# Nanobody substitutions against a Burkholderiales nucleotidyltransferase domain

The target is a polymerase beta nucleotidyltransferase domain-containing protein from Burkholderiales.

Target sequence: MRYGLSSQVIEQLRTVFSKYPTIEVVYLFGSRASGHFKDGSDIDLAVVASAMTESNFNSLWNEIDALPLVFKVDCIHFEKLENEALKKNILKNGVQFYPA

Starting nanobody, numbered sequentially along the chain: QVQLVESGGGLVQAGDSLRLACAASGITDSILWMGWFRQAPGKEREYIARIETEDGRTYYADSVKGRYTISRDNAKNTAYLQMNSLKPEDTANYYCAARVLLVEGGLRELLLYWGQGTQVTVSS

Folding the sequences together gives this model.
């Protein structure tokens, strides 16, 4: 178990990310990255992908949403974030989720 | 703080090969990956390929998979793009890019540096 997640859940997410060559890195952030999570906490993922189009990101999001997971996955496109404090926090405290 | 200089472009015939080079200078030990993009007239800049500096892993856009090979000479901080079986649709200005993670005094910044571009023209 890493971040309170089974290896099956982790590999399902990583398999989806592997289909998108424009993804540079995915950071886990929020409560699961800090260790202050509950069993039902969201999975917060920041996708760093400067070359990813809006269409590609929508496809990624739909694939993630289609996974048979009991967790809510909040997948964001890092370069599109307007909240600079959040961007800095992700870079400072985020944990590299993908690639492994 | 990183400068990128592309070379190797030119005019070739369909079916020919070309090898592009991108030499990086400056603070090169902070480079996470080097890669290539291209821009044809009237089109948006298109991702082509990248190579990760730590493990040498490569990634390719579907449009060039099987025809292009990216490689890197770590000692020279130079990335290469071998382009085979060139088609007129590959005609574009090719740009080198480098992703840099700067870490200074607890601050982290992700930066993307670009070269000036090198023109590749493929005639039928």
């Amino acid at each position: 178990m890493r971040y309170g997640l089974s290896s099956q859940v982790i590999e399902q997410l990583r398999t989806v990310f592997s289909k998108y060559p424009t993804i540079e890195v995915v950071y886990l952030f929020g409560s699961r990255a800090s260790g202050h999570f509950k069993d039902g906490s969201d999975i917060d993922l920041a996708v760093v992908a400067s070359a990813m189009t809006e269409s590609n990101f929508n496809s990624l999001w739909n694939e993630i949403d289609a996974l048979p997971l009991v967790f809510k996955v909040d997948c964001i496109h890092f370069e599109k974030l307007e909240n600079e404090a959040l961007k800095k926090n992700i870079l400072k405290n985020g944990v590299q989720f993908y690639p492994a | 703080q990183v400068q990128l200089v592309e070379s190797g472009g030119g005019l070739v015939q369909a079916g020919d090969s070309l090898r592009l080079a991108c030499a990086a200078s400056g603070i090169t030990d902070s480079i996470l990956w080097m890669g290539w993009f291209r821009q044809a007239p009237g089109k948006e800049r298109e991702y082509i390929a990248r190579i990760e500096t730590e493990d040498g892993r490569t990634y390719y856009a579907d449009s060039v998979k099987g025809r292009y090979t990216i490689s890197r000479d770590n000692a020279k901080n130079t990335a290469y793009l071998q382009m085979n079986s060139l088609k007129p649709e590959d005609t574009a200005n090719y740009y080198c890019a480098a992703r840099v993670l700067l870490v200074e005094g607890g601050l982290r910044e992700l930066l993307l540096y670009w070269g000036q571009g090198t023109q590749v023209t493929v005639s039928s």

All structures and outcomes here are computed predictions, plausible but not checked by experiment.

## 1. L107D + E109W

In the binder's CDR3, Leu107 had no lasting contact with the target, and Glu109 only grazed target Leu91. Predicted binding was stronger than for the starting design, so both substitutions were kept. Asp107 formed a salt bridge with target Lys88, while Trp109 remained peripheral. The new charge pair was the likelier cause, though it was not tested alone.

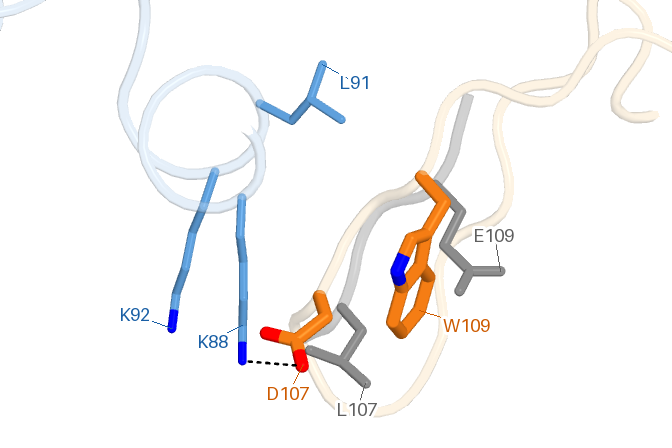
L107D + E109W near target Lys88, Leu91 and Lys92, with old side chains gray, new ones orange and target residues blue. Only one of the repeated predictions is pictured each time, with dashes for its possible hydrogen bonds; the discussion ignores those that don't recur across predictions.

## 2. R50S + E52P + E54R

In CDR2, Arg50 hydrogen-bonded to the backbone of target Pro21 and Ile23 and lay against Glu24. Binder Glu52 brushed that same glutamate, and Glu54 made no consistent contact. This design came out far ahead in the prediction and became the running best.

Ser50 kept the Pro21 bond, Pro52 rested on target Pro99, and Arg54 reached target Gln96 and the backbone of the terminal Ala100. Binder Tyr47 gained a backbone bond to Pro21, and binder Tyr59 bonded to target Tyr98. Tyr47 also left target Ala51, and the binder lost its Trp33 hydrogen bond to Glu24 and its Asp107 salt bridge. A smaller residue at 50 and less negative charge probably let CDR2 settle against the target's C-terminus.

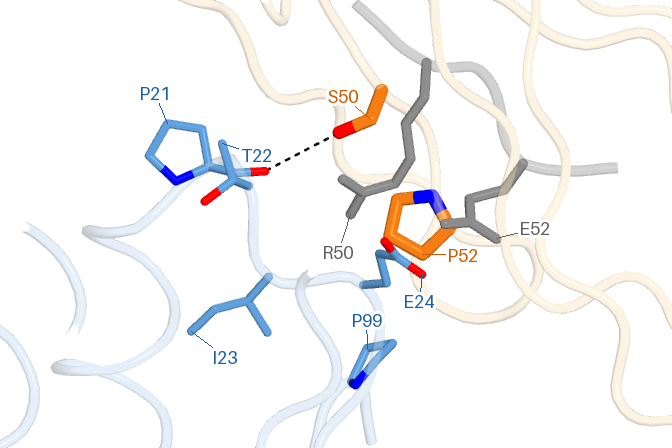
R50S + E52P beside target Pro21, Thr22, Ile23, Glu24 and Pro99.

## 3. R54A + D55N + L101V + L110D

Binder Arg54 and Asp55 met the target's C-terminal stretch, Leu101 skimmed target Tyr27, and Leu110 nestled among target Val48, Phe78 and Leu91. Predicted affinity was far lower than for the running best, and the binder could not be placed reliably. Putting a carboxylate into that hydrophobic patch was probably costly, as may have been the loss of Arg54.

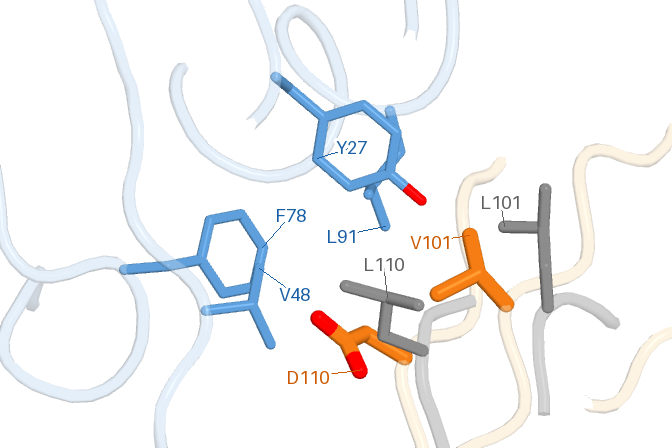
L110D + L101V overlaid on the earlier pose, with target Tyr27, Val48, Phe78 and Leu91.

## 4. S50L + P52K + R57N + Y59G

These CDR2 substitutions replaced Ser50, bonded to target Pro21; Pro52, against target Pro99; Arg57, loosely near target Ser18 and Tyr98; and Tyr59, which engaged Pro21 and Tyr98. The set was predicted to be severely damaging, leaving the binding mode uncertain. Larger residues at 50 and 52 may have crowded the interface, while Gly59 offered no side chain to cover Pro21.

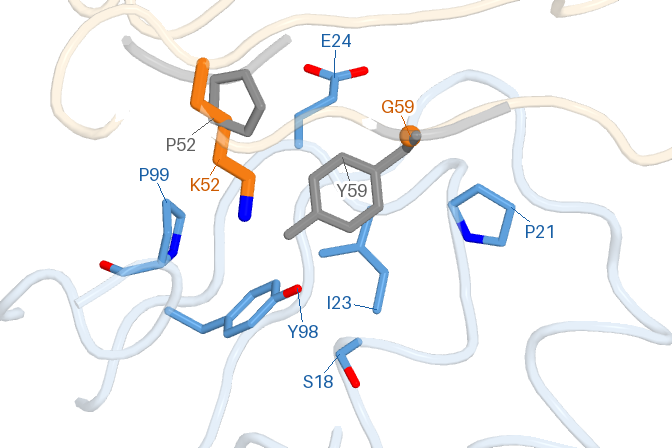
P52K + Y59G overlaid on the earlier pose, near target Pro21, Glu24, Tyr98 and Pro99.

## 5. R54S + R57T

Binder Arg54 held target Gln96 and Ala100, whereas Arg57 was marginal. Predicted binding was much weaker than for the running best, with no dependable placement. Serine may have been too short to reach the target's terminus, and CDR2 also lost positive charge at both positions.

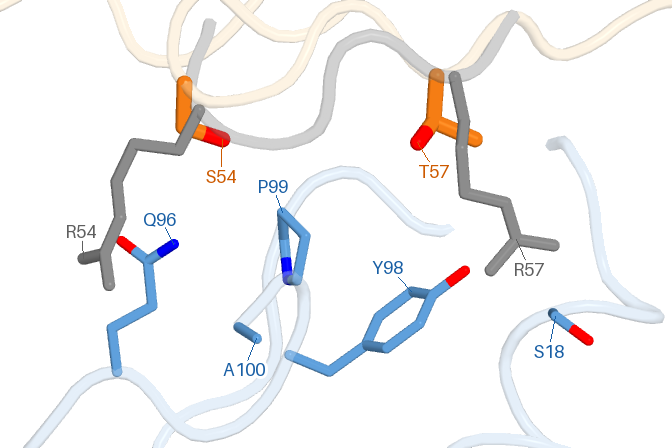
R54S + R57T overlaid on the earlier pose, near target Gln96, Tyr98 and Ala100.

## 6. D107Y + L112R

In the running best, Asp107 had no persistent partner, and Leu112 just reached target Ser50. This CDR3 pair was expected to reduce affinity sharply, and no convincing complex emerged. The old contacts were too slight to explain the drop.

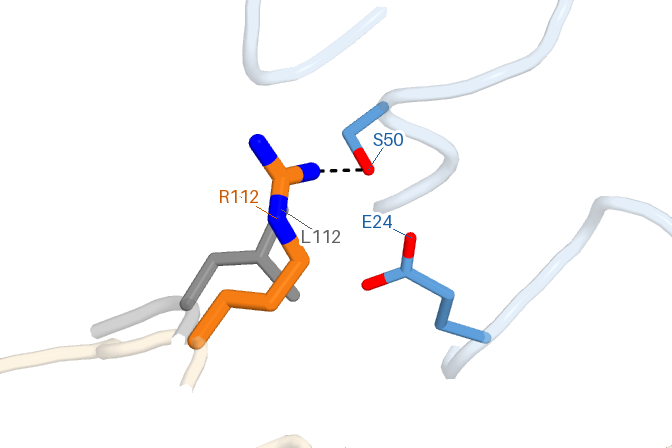
L112R beside target Glu24 and Ser50.

## 7. P52E + R54S + E104Y + D107L

Binder Pro52 and Arg54 contacted the target's C-terminal residues, while Glu104 and Asp107 were not regularly engaged. The design fell far behind in the prediction, with its position unresolved. The CDR2 substitutions were the likelier culprits, removing those contacts and returning an acid to the vicinity of target Glu24.

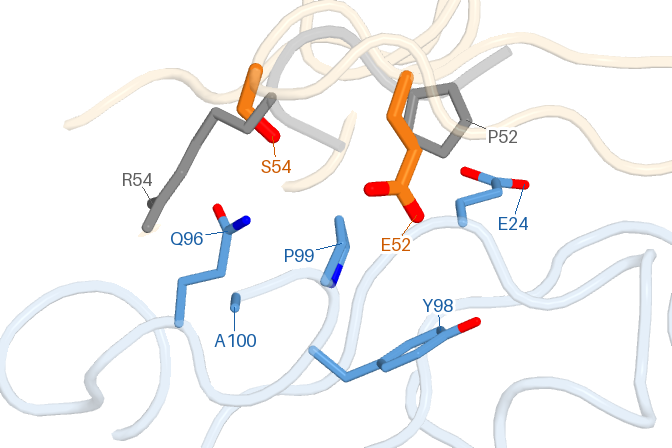
R54S + P52E overlaid on the earlier pose, near target Glu24, Gln96, Pro99 and Ala100.

## 8. W33T + L101V + L110M

CDR1's Trp33 leaned on target Glu24, binder Leu101 grazed Tyr27, and Leu110 filled the target's hydrophobic patch. Predicted affinity dropped steeply relative to the running best, and the docking was unreliable. Methionine preserved hydrophobicity, so the loss of the broad tryptophan ring may have mattered more, but the effects could not be separated.

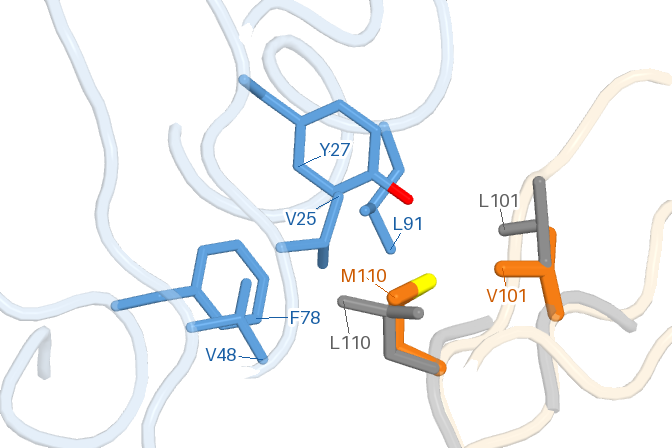
L110M + L101V overlaid on the earlier pose, with target Tyr27, Val48, Phe78 and Leu91.

## 9. S50R + R57K + R108Y

Binder Ser50 bonded to target Pro21, Arg57 was peripheral, and CDR3's Arg108 lay on target Leu91 and bonded to its backbone. The combination was predicted to be highly damaging.

Tyr108 contacted Leu91 and Lys92, and Lys57 had no stable partner. Arg50 recovered its original contacts, and the Trp33 hydrogen bond and Asp107 salt bridge returned. However, binder Tyr47 moved from target Pro21 back to Ala51, and Pro52 left target Pro99. The bulky Arg50 seemed to restore the older, less favorable seating.

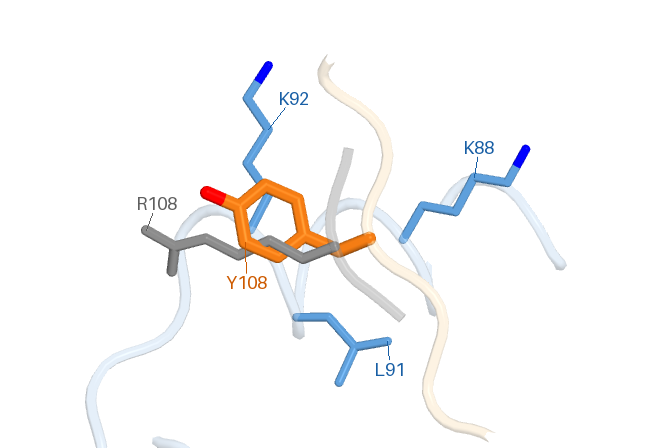
R108Y beside target Lys88, Leu91 and Lys92.

## 10. W33R + D55F + D107Y

Binder Trp33 covered target Glu24, Asp55 lay against Pro99, and Asp107 was unpaired. Predicted binding was far weaker than for the running best, and the model found no trustworthy arrangement. Arginine might in principle pair with Glu24, but any such benefit apparently did not offset losing the ring and the two aspartates.

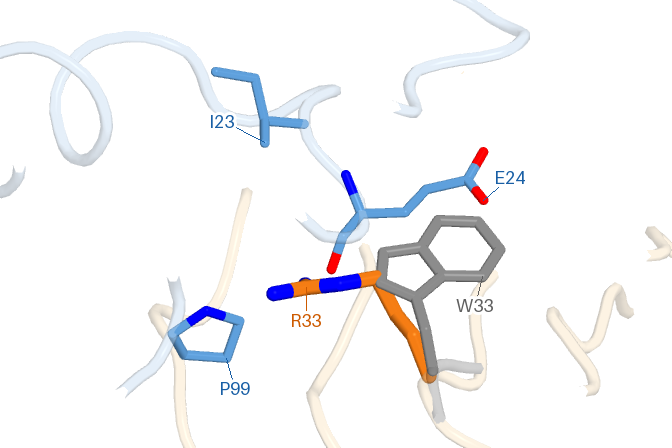
W33R overlaid on the earlier pose, near target Ile23, Glu24 and Pro99.

## 11. R54S + D55V

These CDR2 neighbors contacted target Gln96, Pro99 and Ala100. Replacing them was expected to reduce affinity greatly, and the binder's placement became doubtful. Ser54 was shared with designs 5 and 7, which cast suspicion on it, although branched Val55 could also have strained the loop.

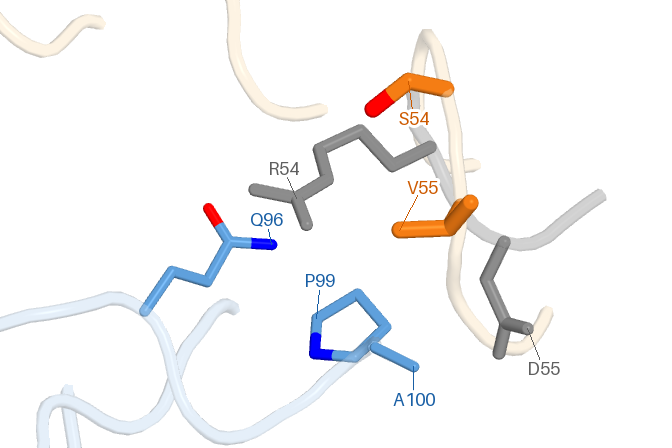
R54S + D55V overlaid on the earlier pose, with target Gln96, Pro99 and Ala100.

## 12. R54L + R57N + R99K

Binder Arg54 held the target's terminus, Arg57 touched little, and CDR3's Arg99 formed salt bridges with target Glu24 and Glu79. The design came out far behind the running best in the prediction, without a credible bound structure. Lysine kept the charge but may have bridged the acids less well than a broad guanidinium group, and Leu54 had no side-chain hydrogen-bond donor.

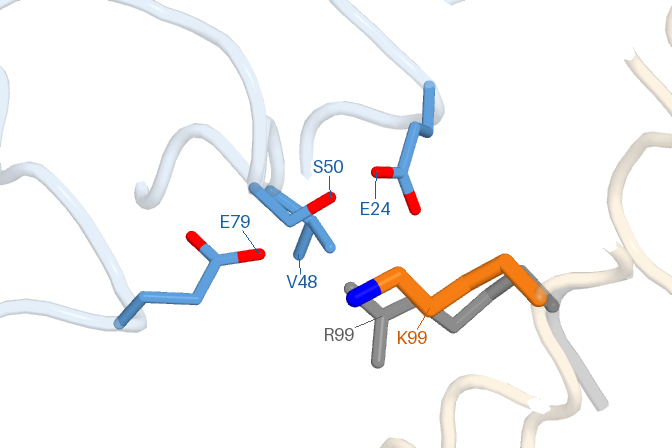
R99K overlaid on the earlier pose, near target Glu24 and Glu79.

## 13. L32I + R54N + Y59L

CDR1's Leu32 brushed target Val25 and Tyr27, Arg54 engaged Gln96 and Ala100, and binder Tyr59 covered Pro21 and bonded to Tyr98. The substitutions were predicted to be tolerated, with about the same affinity, and the running best stayed unchanged.

Ile32 behaved like leucine, and Asn54 stayed lightly in touch with the terminus. Leu59 still covered Pro21, while binder Arg57 took over the bond to Tyr98, which may have compensated. Arginine at 54 was therefore not indispensable in this combination.

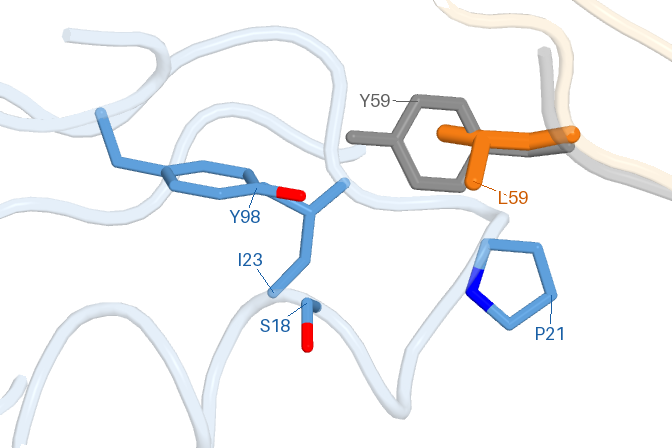
Y59L beside target Ser18, Pro21, Ile23 and Tyr98.

## 14. L32H + R54L + L101M

Binder Leu32 and Leu101 both skimmed target Tyr27, and Arg54 bonded to Ala100. Predicted affinity was much lower than for the running best. His32 drifted out of contact, Met101 only brushed Tyr27 and Leu91, and Leu54 merely grazed Gln96. The Asp107 salt bridge returned, but Pro52 lost target Pro99, suggesting that CDR2 had loosened without a polar residue at 54.

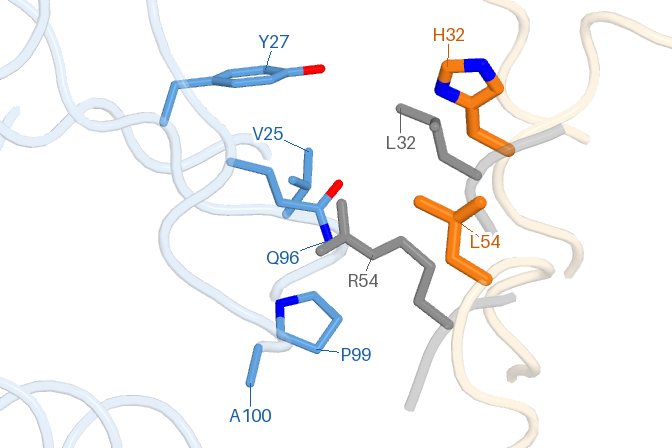
R54L + L32H near target Val25, Tyr27, Gln96 and Ala100.

## 15. S50R + R54S + W109E + L111F

Binder Ser50 and Arg54 bonded to the target's backbone at Pro21 and Ala100, respectively. Trp109 grazed target Leu91, and Leu111 was unengaged. Predicted binding weakened greatly against the running best.

Ser54 and Phe111 found no lasting partner, and Glu109 remained marginal. Arg50 regained its original contacts, while Pro52 lost target Pro99 and both Tyr47 and Tyr59 lost interactions with Pro21. The resemblance to design 9 supported the idea that Arg50 forces a poorer seating.

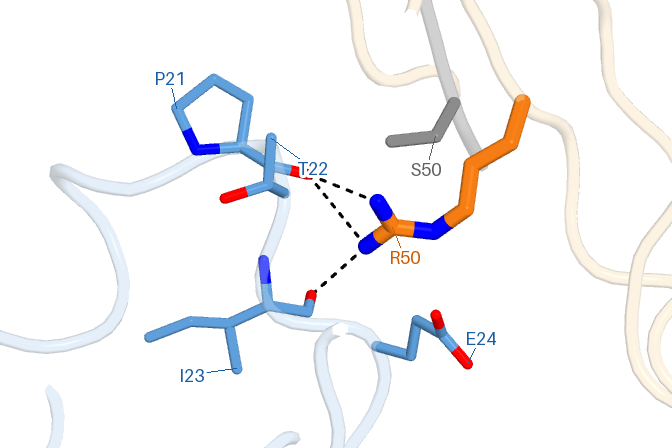
S50R beside target Pro21, Thr22, Ile23 and Glu24.

## 16. L32E + R54S + W109E

Binder Leu32 and Trp109 lightly touched hydrophobic target residues, and Arg54 held the terminus. The design trailed the running best badly in the prediction, with no well-defined complex. Besides carrying Ser54 again, it added negative charge against a face containing target Glu24 and Glu79, which may have repelled it.

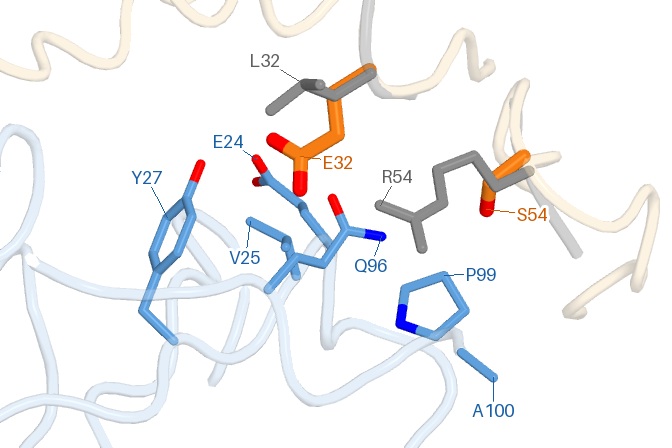
R54S + L32E overlaid on the earlier pose, near target Glu24, Tyr27, Gln96 and Ala100.

## 17. L32I + R57K + L101F + R108F

Binder Leu32, Arg57 and Leu101 made only glancing contacts, while Arg108 lay on target Leu91 and bonded to its backbone. These substitutions were expected to enhance affinity, and the design became the running best.

Phe101 sat against target Tyr27 and Leu91, and Phe108 against Leu91 and Lys92. The Asp107 salt bridge to Lys88 was also present again. Ile32 stayed marginal and Lys57 was disengaged, so the gain probably came from the rings covering more nonpolar surface, though neither was tested alone.

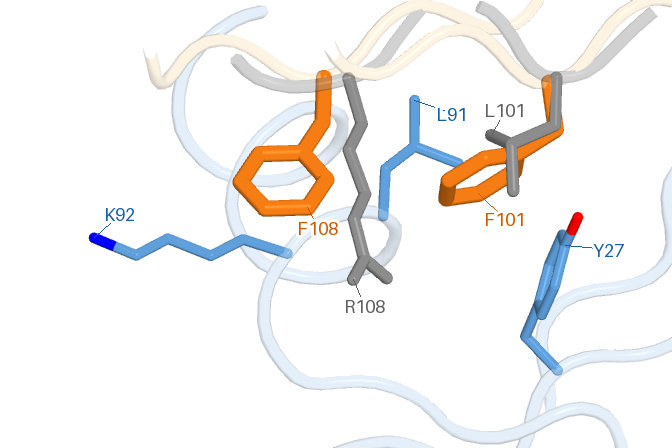
R108F + L101F beside target Tyr27, Leu91 and Lys92.

## 18. W33I + D107S + F108L + L110T

Binder Trp33 lay on target Glu24, Asp107 paired with Lys88, and Phe108 and Leu110 both contacted Leu91. Predicted affinity was far below the new running best, and the binder's position was uncertain. Shrinking the hydrophobic side chains and removing the charge pair probably weakened several anchors at once.

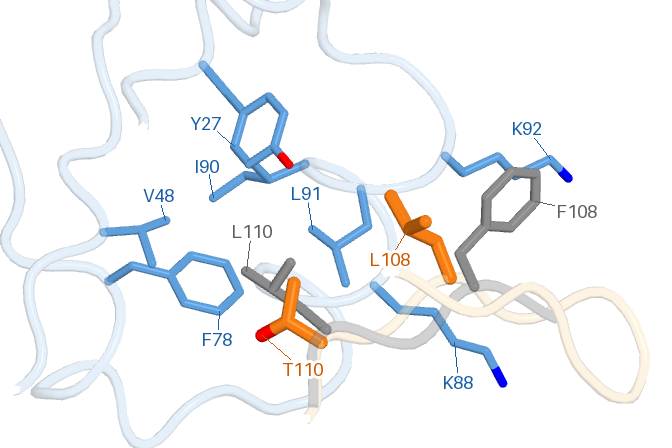
L110T + F108L overlaid on the earlier pose, near target Val48, Phe78, Leu91 and Lys92.

## What this target wants from a binder

Design 17 was the overall best, with a confidently modelled interface and much stronger predicted binding than the start. It carried L32I + R50S + E52P + E54R + R57K + L101F + L107D + R108F + E109W.

Final sequence: QVQLVESGGGLVQAGDSLRLACAASGITDSIIWMGWFRQAPGKEREYIASIPTRDGKTYYADSVKGRYTISRDNAKNTAYLQMNSLKPEDTANYYCAARVFLVEGGDFWLLLYWGQGTQVTVSS

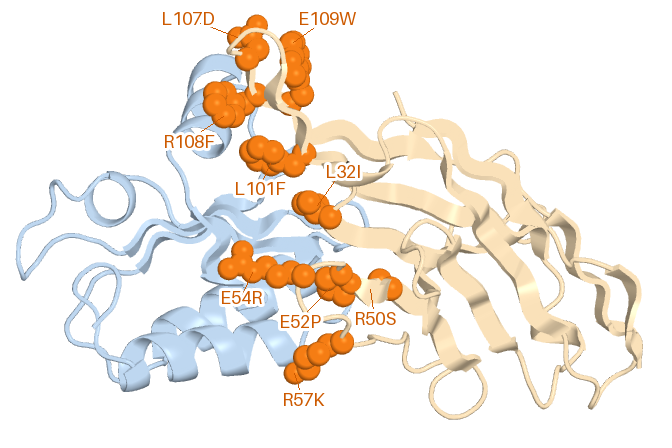
The final complex, with the target pale blue, the binder pale orange and the substituted side chains as orange spheres.

Substitutions always came in groups, so individual preferences are inferred. In CDR3, the predictions favor hydrophobic coverage of target Tyr27, Val48, Phe78 and Leu91, using aromatic rings at binder positions 101 and 108 and leucine at 110. They also favor Arg99 between target Glu24 and Glu79, and Asp107 near target Lys88.

In CDR2, they favor a small residue at 50, with Pro52 and Asp55 against target Pro99. Position 54 suited arginine reaching target Gln96 and Ala100, with asparagine tolerated in one combination. Position 59 suited tyrosine or leucine over target Pro21. Binder Trp33, Phe37 and Tyr47 completed the interface, on target Glu24, Ala51 and Pro21/Thr22, respectively.

The predictions argue against bulk at 50, a glutamate at 52, serine, alanine or leucine at 54, polar residues at 110, and replacing Trp33.